# Reading a Nanobody Interface on an Acidic Helical Protein

The target is a DUF6953 family protein from Kocuria, possibly one domain of a longer chain.

Target sequence: MTTAQTVAEWLIDRIRAEETLYLEEAVYLIEYEFGSEWVYDDINNSPAIQRSVLDVFRTLHGGAIQWDNAERCWTDSPRRP

The site combines helical residues Glu18, Glu24, Glu25 and Tyr28, strand residues Tyr22 and Arg72, and loop residues Ala70 and Glu71. It is rich in negative charge, with two tyrosine rings among the acids.

The binder is a nanobody, numbered by simple count along its chain. Its CDR1 and CDR3 loops make most of the contacts.

Starting nanobody: QVQLQESGGGLVQPGGSLRLSCAASGFLGRFAVVGWFRQAPGKEREFVAASNLKAGTTNYADSVKGRFTISTDNAKNTVYLQMNSLNSGDTAVYYCAAGFKRSARGPTEKDYKYWGQGTQVTVSS

In silico complex, binder last:
Amino acid sequence: MTTAQTVAEWLIDRIRAEETLYLEEAVYLIEYEFGSEWVYDDINNSPAIQRSVLDVFRTLHGGAIQWDNAERCWTDSPRRP
Amino acid sequence: QVQLQESGGGLVQPGGSLRLSCAASGFLGRFAVVGWFRQAPGKEREFVAASNLKAGTTNYADSVKGRFTISTDNAKNTVYLQMNSLNSGDTAVYYCAAGFKRSARGPTEKDYKYWGQGTQVTVSS
Repeated sequence: MTTAQTVAEWLIDRIRAEETLYLEEAVYLIEYEFGSEWVYDDINNSPAIQRSVLDVFRTLHGGAIQWDNAERCWTDSPRRP
Repeated sequence: QVQLQESGGGLVQPGGSLRLSCAASGFLGRFAVVGWFRQAPGKEREFVAASNLKAGTTNYADSVKGRFTISTDNAKNTVYLQMNSLNSGDTAVYYCAAGFKRSARGPTEKDYKYWGQGTQVTVSS
């Protein structure tokens, strides 16, 4: 059974392997790999990942992964230990 | 896995028409940019056409303007390239490409993270 932890760990691993991962790319991949229950369009019709996943994701990376608001993507920070 | 698969290539006479298809593994509407590139034998891969799906704009190489049309069908998750008035200079392997970079400029290959395997188009008299 897929859990929010499983999806969040996958997301971190993907960002680290790719160095940059766009939000809509992440939504596409999560839907493909884990199913549509983990993604949705929010009230503004913007693609989104389930909050339970994002909460775990933020905890797991502890700030090492940065959000670029202009490009709507995550990047693996060069300041990581 | 993002997968793109081209089809519809083949042999065509000069002046003829051909429509290429590119099927995406998931929902096409999530891409920011989709495009077509081509590579003739012994030449560098070159830009043909692109659609920025967020801006609603299209871009074409000068050599194909007025003859080729890029389009999409979200219900089928498919990108098309309609090619009319074909000539021998259009002979190439055609590649479908897609990316999620919202600021994509169309002709820049680096903006396309995902690529198909290619389909051969041959224009012969």

All structures and outcomes here are computed, the outcomes from a model's interface score; nothing was measured, and real binding is unknown. Each design modifies the incumbent, the best design so far.

## 1. Phe31Leu

What happens when Phe31, in the binder's CDR1, becomes the smaller, non-aromatic leucine?

The mutation is predicted to be harmless: the design ranks level with the incumbent, which stays. Phe31 packs against target Tyr28, and Leu31 has no lasting target contact. Nearby, Ser25 and Gly26 lose hydrogen bonds to Tyr28, while Gln1 gains one and Phe27 packs there. These gains and losses may roughly cancel.

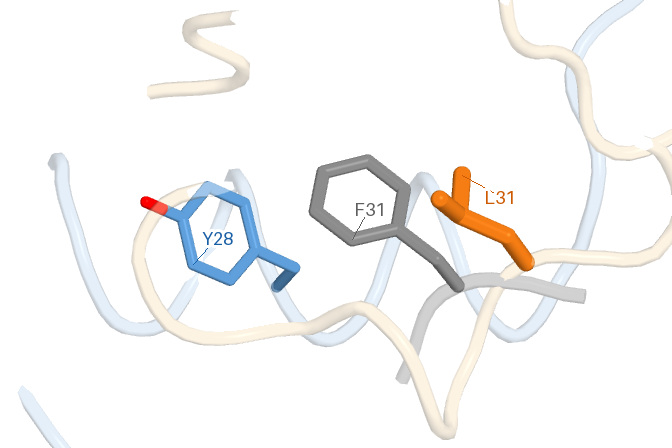
Close-up of Phe31Leu, with the old side chain in gray, the new one in orange and target residue Tyr28 in blue. Each close-up shows one of several predicted models, with close polar atoms joined by dashes; the text goes by what most predictions agree on, which may be fewer bonds.

## 2. Arg30Tyr/Phe100His

Can CDR1 trade a charge for a ring at position 30 while CDR3 takes a smaller, more polar ring at position 100?

This design ranks lower, so the incumbent remains. Arg30 packs on target Val27 and Tyr28 and forms a salt bridge with Glu31; Phe100 packs on Tyr22, Glu24, Glu25 and Tyr28. The model cannot place the replacements reliably, and the loss cannot be assigned to either mutation.

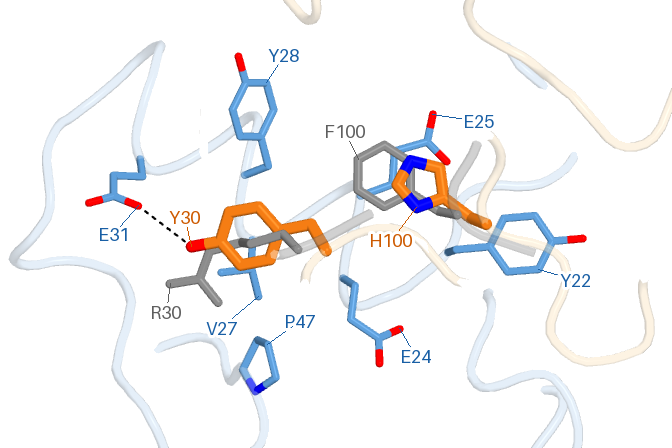
Close-up of Arg30Tyr and Phe100His, near target residues Tyr22, Glu24, Glu25, Val27, Tyr28, Glu31 and Pro47.

## 3. Ala32Ser/Lys54Arg/Thr108Leu

What do three scattered mutations do together, one each in CDR1, CDR2 and CDR3?

They are predicted to be harmful as a set, and none is kept. Of the three original residues, only Lys54 touches the target, through a salt bridge with Glu24. Arginine keeps that positive charge, so the known contacts do not explain the drop, and the new pose is too uncertain to help.

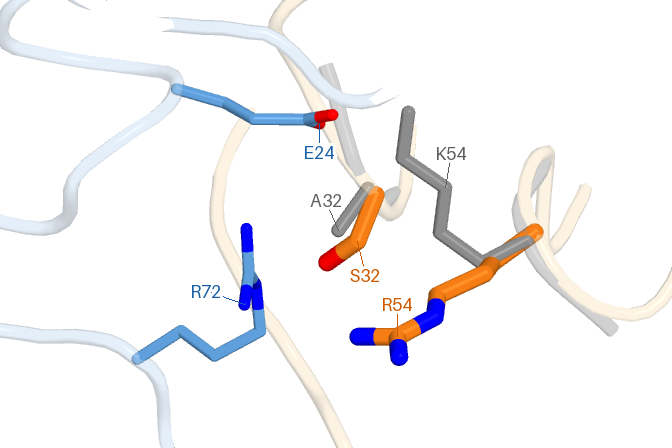
Lys54Arg and Ala32Ser laid onto the earlier design's pose, with target residues Glu24 and Arg72.

## 4. Gly26Thr/Phe100Lys/Ser103Arg

Would this acidic site welcome two new positive charges in CDR3, alongside a threonine in CDR1?

By the score the design is far inferior, and the incumbent stands. Before the change, Gly26 offers a backbone hydrogen bond to target Tyr28, Phe100 packs across Tyr22, Glu24, Glu25 and Tyr28, and Ser103 hydrogen-bonds to Glu71. Losing the Phe100 ring may hurt, since lysine cannot replace aromatic packing, but the three effects are not separable.

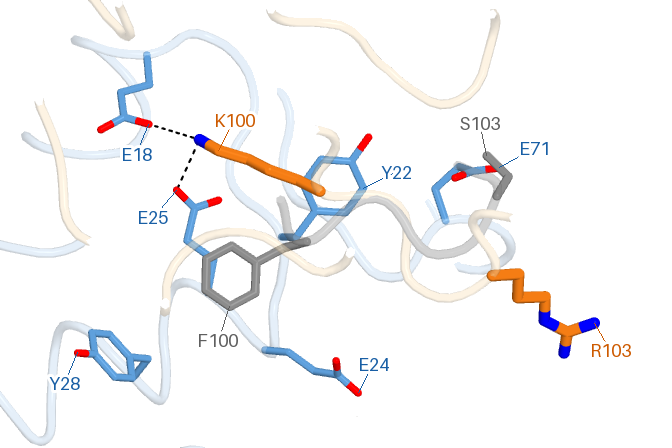
Close-up of Phe100Lys and Ser103Arg, near target residues Glu18, Tyr22, Glu24, Glu25, Tyr28 and Glu71.

## 5. Gly26Tyr/Arg30Tyr/Arg102Lys

What if CDR1 gains two tyrosines while CDR3 swaps one positive residue for another?

The design ranks higher, and all three mutations carry forward in a new incumbent. Tyr26 packs on target Tyr28, and its side chain hydrogen-bonds to the backbone of Glu24. Tyr30 gives up the salt bridge to Glu31 but packs on Glu24 and Pro47 and hydrogen-bonds to Asp41. Arg102 sits close to the like-charged Arg72; Lys102 instead forms a salt bridge with Glu24 and hydrogen bonds with Glu71. The better-matched charge probably contributes, though the gain belongs to the trio.

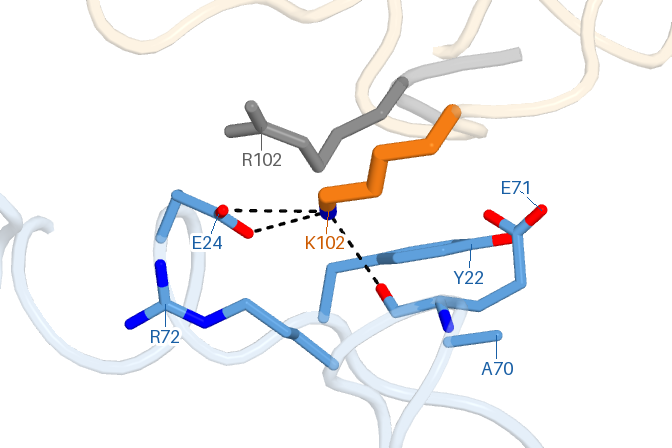
Close-up of Arg102Lys, near target residues Tyr22, Glu24, Ala70, Glu71 and Arg72.

## 6. Tyr26Trp/Phe100Leu/Lys101Arg

Does a bigger ring at position 26 work alongside a leucine and an arginine in CDR3?

A large predicted loss follows, and the incumbent is unchanged. Tyr26 has its contacts with target Tyr28 and Glu24, Phe100 packs on Tyr22, Glu24 and Glu25, and Lys101 makes only marginal contact. Leucine has no ring to lay against Tyr22, which may matter, but no single mutation can be blamed.

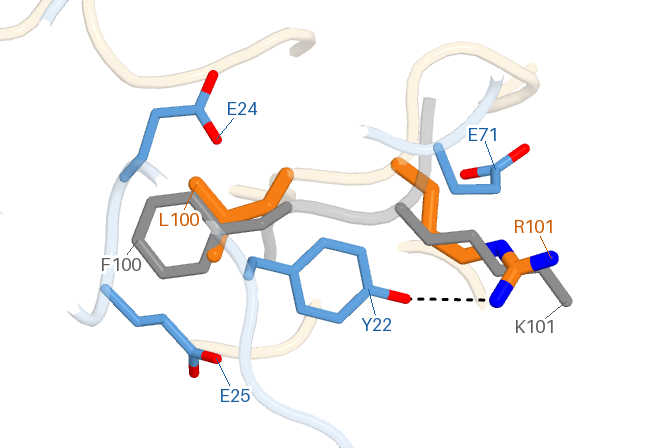
Close-up of Phe100Leu and Lys101Arg, near target residues Tyr22, Glu24, Glu25 and Glu71.

## 7. Tyr30Arg/Lys101Tyr/Tyr114Glu

Can arginine return to position 30 if CDR3 takes a tyrosine at 101 and a glutamate at 114?

This version is expected to be a much weaker binder, and it is set aside. Tyr30 packs on target Glu24 and Pro47 and hydrogen-bonds to Asp41, while Tyr114 packs on and hydrogen-bonds to Glu25. Putting a negative Glu114 near Glu25 probably brings repulsion, though the other two mutations may share the cost.

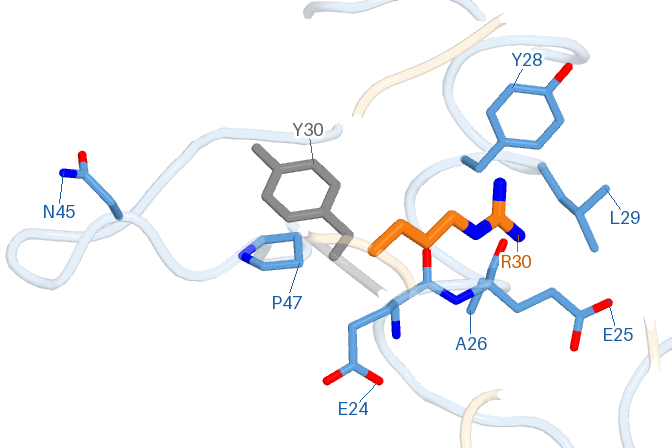
Tyr30Arg laid onto the earlier design's pose, with target residues Glu24, Glu25, Ala26, Tyr28, Leu29, Asn45 and Pro47.

## 8. Val33Ile/Phe100His

How does histidine at position 100 fare now, paired with a slightly larger aliphatic residue at CDR1 position 33?

The pair is predicted to be helpful, and both mutations join the incumbent. Residue 33 touches nothing on the target before or after. His100 keeps packing on Tyr22 and Glu25 but leaves Glu24. Tyr30 lets go of Asp41 and Pro47 and now packs on Glu24, Glu25 and Tyr28; Tyr26 loses its hydrogen bond to Glu24. Histidine's smaller ring may suit this arrangement, but the pair shares the credit.

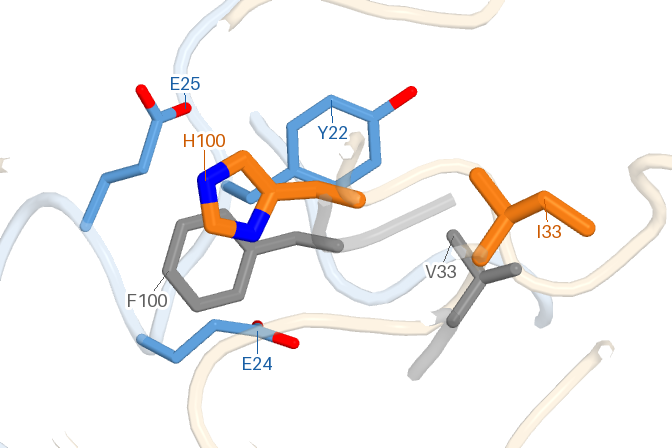
Close-up of Phe100His and Val33Ile, near target residues Tyr22, Glu24 and Glu25.

## 9. Tyr26Gln/Tyr30Phe/His100Trp

What if position 26 loses its ring, position 30 loses only its hydroxyl, and position 100 takes the bulkiest ring?

The design ranks far lower, leaving the incumbent in place. Tyr26 packs on target Tyr28, Tyr30 on Glu24, Glu25 and Tyr28, and His100 on Tyr22 and Glu25. Glutamine cannot supply ring packing against Tyr28, a plausible part of the loss, but the mutations are not tested apart.

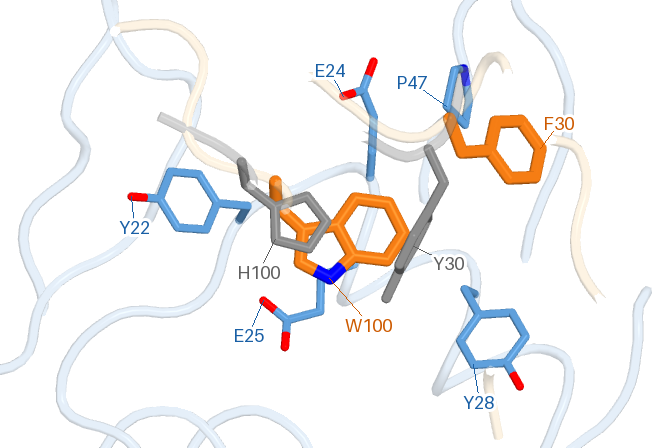
Close-up of His100Trp and Tyr30Phe, near target residues Tyr22, Glu24, Glu25, Tyr28 and Pro47.

## 10. Tyr26Phe/Lys102Ile/Ser103His

Can CDR3 do without the charge at position 102 while residues 26 and 103 also change?

The score puts this design far below the incumbent, which is retained. Lys102 forms a salt bridge with target Glu24 and hydrogen bonds with Glu71; Ser103 also hydrogen-bonds to Glu71. Isoleucine has no charge to offer Glu24, which likely hurts, although the other two mutations cloud the verdict.

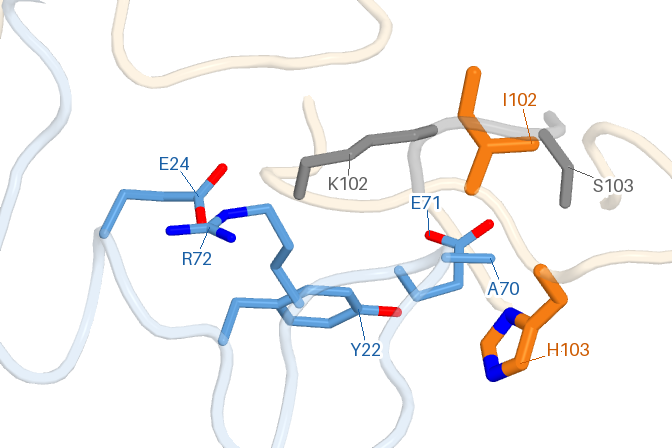
Lys102Ile and Ser103His laid onto the earlier design's pose, with target residues Tyr22, Glu24, Ala70, Glu71 and Arg72.

## 11. Arg105Pro

What does a proline do at CDR3 position 105?

The mutation brings a predicted gain and is carried forward. Neither Arg105 nor Pro105 has a steady target contact, so the contacts do not explain the improvement.

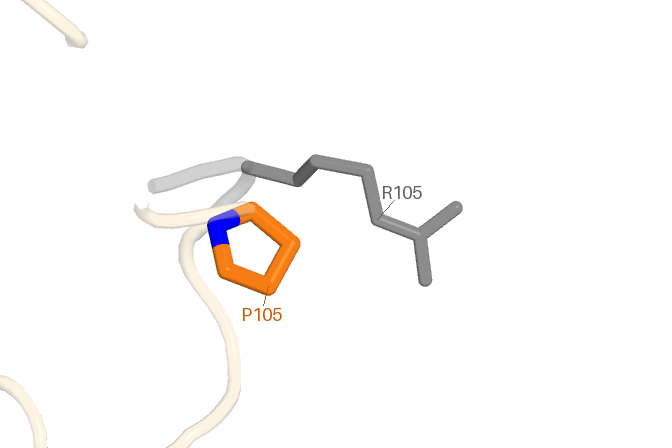
Close-up of Arg105Pro, where no target residue is close enough to be drawn.

## 12. Lys113Arg

Is arginine as good as lysine at CDR3 position 113?

No: the design is inferior by the score, and Lys113 stays. Yet Arg113 keeps the salt bridges with target Glu18 and Glu25, adds a hydrogen bond to the backbone of Thr20, and packs on Glu25. The listed contacts look richer, so they leave the loss unexplained.

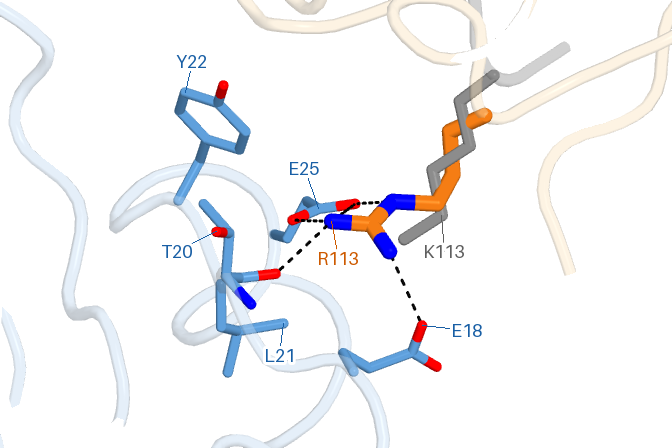
Close-up of Lys113Arg, near target residues Glu18, Thr20, Leu21, Tyr22 and Glu25.

## 13. Tyr26Phe/Lys101Asn/Lys113Leu

What follows when CDR3 loses two positive charges and Tyr26 loses its hydroxyl?

Together these mutations are predicted to be very harmful, and the incumbent holds. Lys113 bridges target Glu18 and Glu25, whereas Lys101 touches the target only lightly. An uncharged leucine cannot pair with those acids, a likely contributor, though not an isolated one.

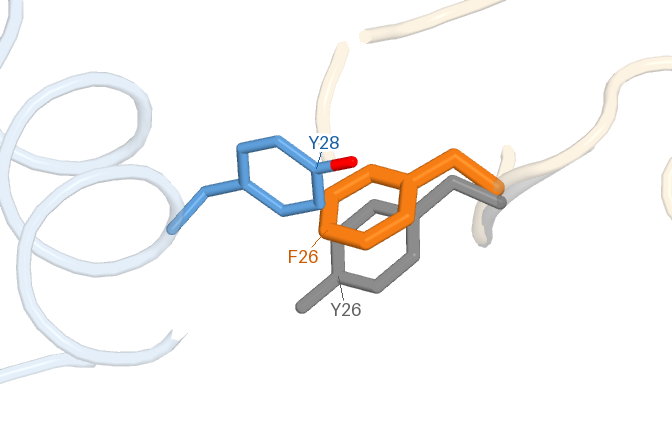
Tyr26Phe laid onto the earlier design's pose, with target residue Tyr28.

## 14. Tyr26Leu/Tyr114Phe

Can leucine stand in for Tyr26 while Tyr114 in CDR3 drops its hydroxyl?

It is expected to be a far weaker binder, so neither mutation is kept. Tyr26 packs on target Tyr28, while Tyr114 has only slight contact with Glu25. Loss of the ring at 26 may be the larger cost, but the pair leaves that open.

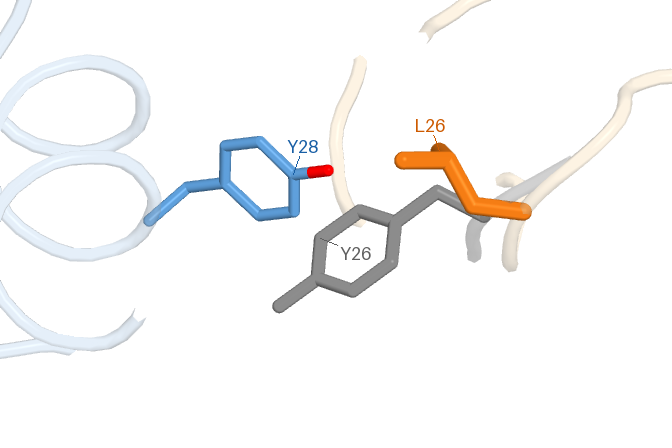
Close-up of Tyr26Leu, near target residue Tyr28.

## 15. Tyr26Pro/Tyr30Arg/Ser103Gly

What if both CDR1 tyrosines go and Ser103 loses its side chain?

The result ranks far lower, and the incumbent survives. The tyrosines pack on target Tyr28, with Tyr30 also reaching Glu24 and Glu25, and Ser103 hydrogen-bonds to Glu71. Removing two rings plausibly weakens the packing; how much each mutation costs is unknown.

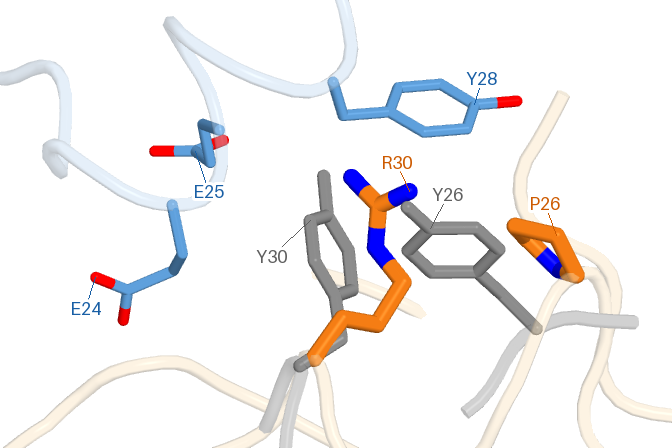
Tyr30Arg and Tyr26Pro laid onto the earlier design's pose, with target residues Glu24, Glu25 and Tyr28.

## 16. Tyr30Trp

Would a larger aromatic residue improve CDR1 position 30?

It neither helps nor harms by the score, and Tyr30 is kept. Trp30 still packs on target Glu24, Glu25 and Tyr28, and its side chain adds a hydrogen bond to the backbone of Glu24. Retaining an aromatic ring may be why the swap is tolerated.

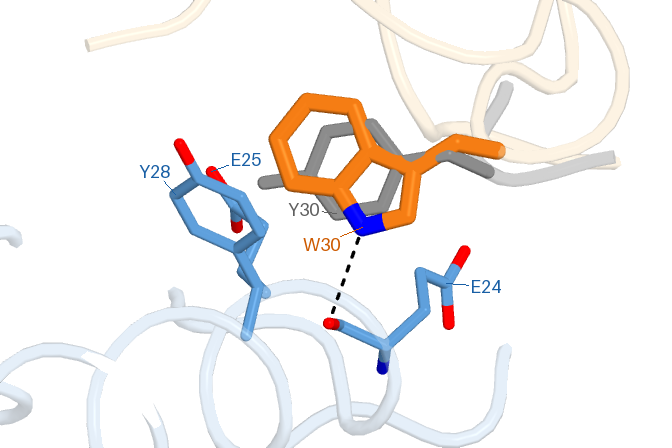
Close-up of Tyr30Trp, near target residues Glu24, Glu25 and Tyr28.

## 17. Ser103Asn

Can asparagine, also polar but larger, replace Ser103 in CDR3?

This single mutation produces a large predicted loss and is dropped. Ser103 hydrogen-bonds to target Glu71 through both backbone and side chain; Asn103 keeps only the backbone bond. The bulkier side chain may fit poorly here.

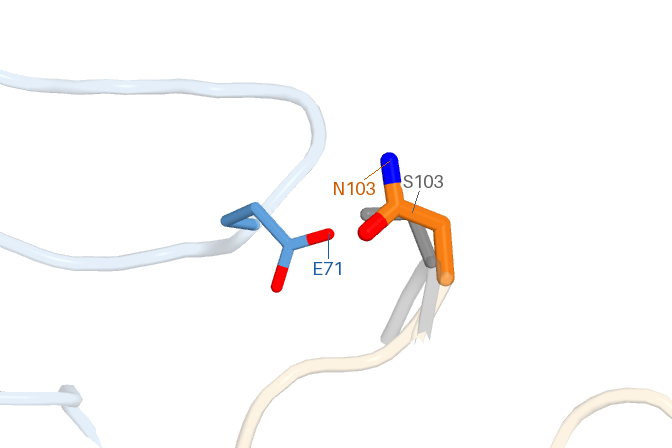
Close-up of Ser103Asn, near target residue Glu71.

## 18. Tyr26Ile/Tyr30Arg

Can CDR1 swap its two tyrosines for an aliphatic residue and a charged one?

The design is far inferior by the score, and the incumbent is unchanged. Both tyrosines pack on target Tyr28, and Tyr30 also packs on Glu24 and Glu25. Neither replacement has an aromatic ring, which probably matters, but the two effects remain tied together.

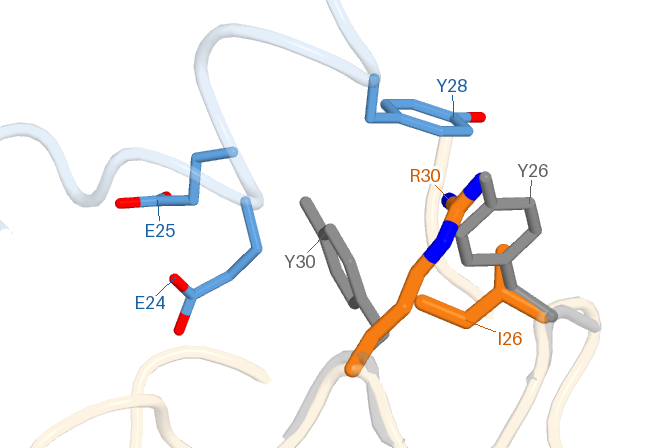
Tyr30Arg and Tyr26Ile laid onto the earlier design's pose, with target residues Glu24, Glu25 and Tyr28.

## The best design and what this target wants

The overall best is the incumbent from design 11, carrying Gly26Tyr/Arg30Tyr/Val33Ile/Phe100His/Arg102Lys/Arg105Pro. It ranks far higher than the start, with moderate confidence in its modelled interface.

Best nanobody: QVQLQESGGGLVQPGGSLRLSCAASYFLGYFAIVGWFRQAPGKEREFVAASNLKAGTTNYADSVKGRFTISTDNAKNTVYLQMNSLNSGDTAVYYCAAGHKKSAPGPTEKDYKYWGQGTQVTVSS

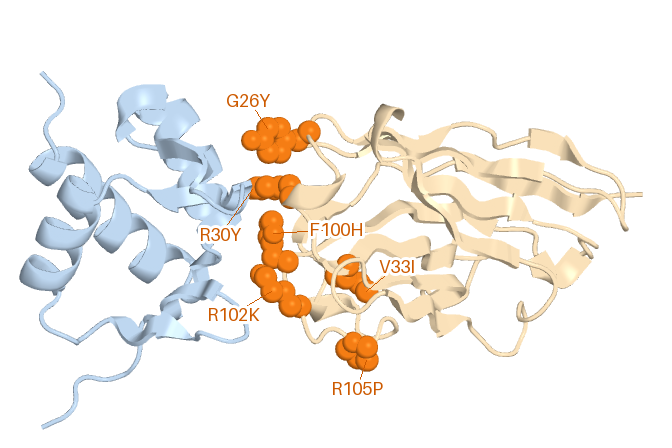
The whole final complex, with the target in pale blue, the binder in pale orange, and the side chains that differ from the start as orange spheres.

The predictions favor aromatic residues in CDR1: tyrosine at 26, and tyrosine or tryptophan at 30, around target Tyr28. Every replacement of Tyr26 ranks far lower, but always alongside other mutations. Tyr30 also depends on its surroundings, since it appears in a losing pair early on.

In CDR3, they favor histidine at 100 beside Tyr22 and Glu25, again depending on context, and lysine at 102 for Glu24 and Glu71. Lysine at 113 suits Glu18 and Glu25; even arginine, tested alone, ranks lower. Serine at 103 is the choice for Glu71, with asparagine alone costing a great deal. Proline at 105 helps without touching the target.

What to avoid is losing positive charge at 102 or 113, adding negative charge at 114, or removing the rings at 26 and 30. These warnings rest on combined mutations, so they are tendencies rather than proofs. Extra contacts are no guarantee either: Lys113Arg gains some and still ranks lower.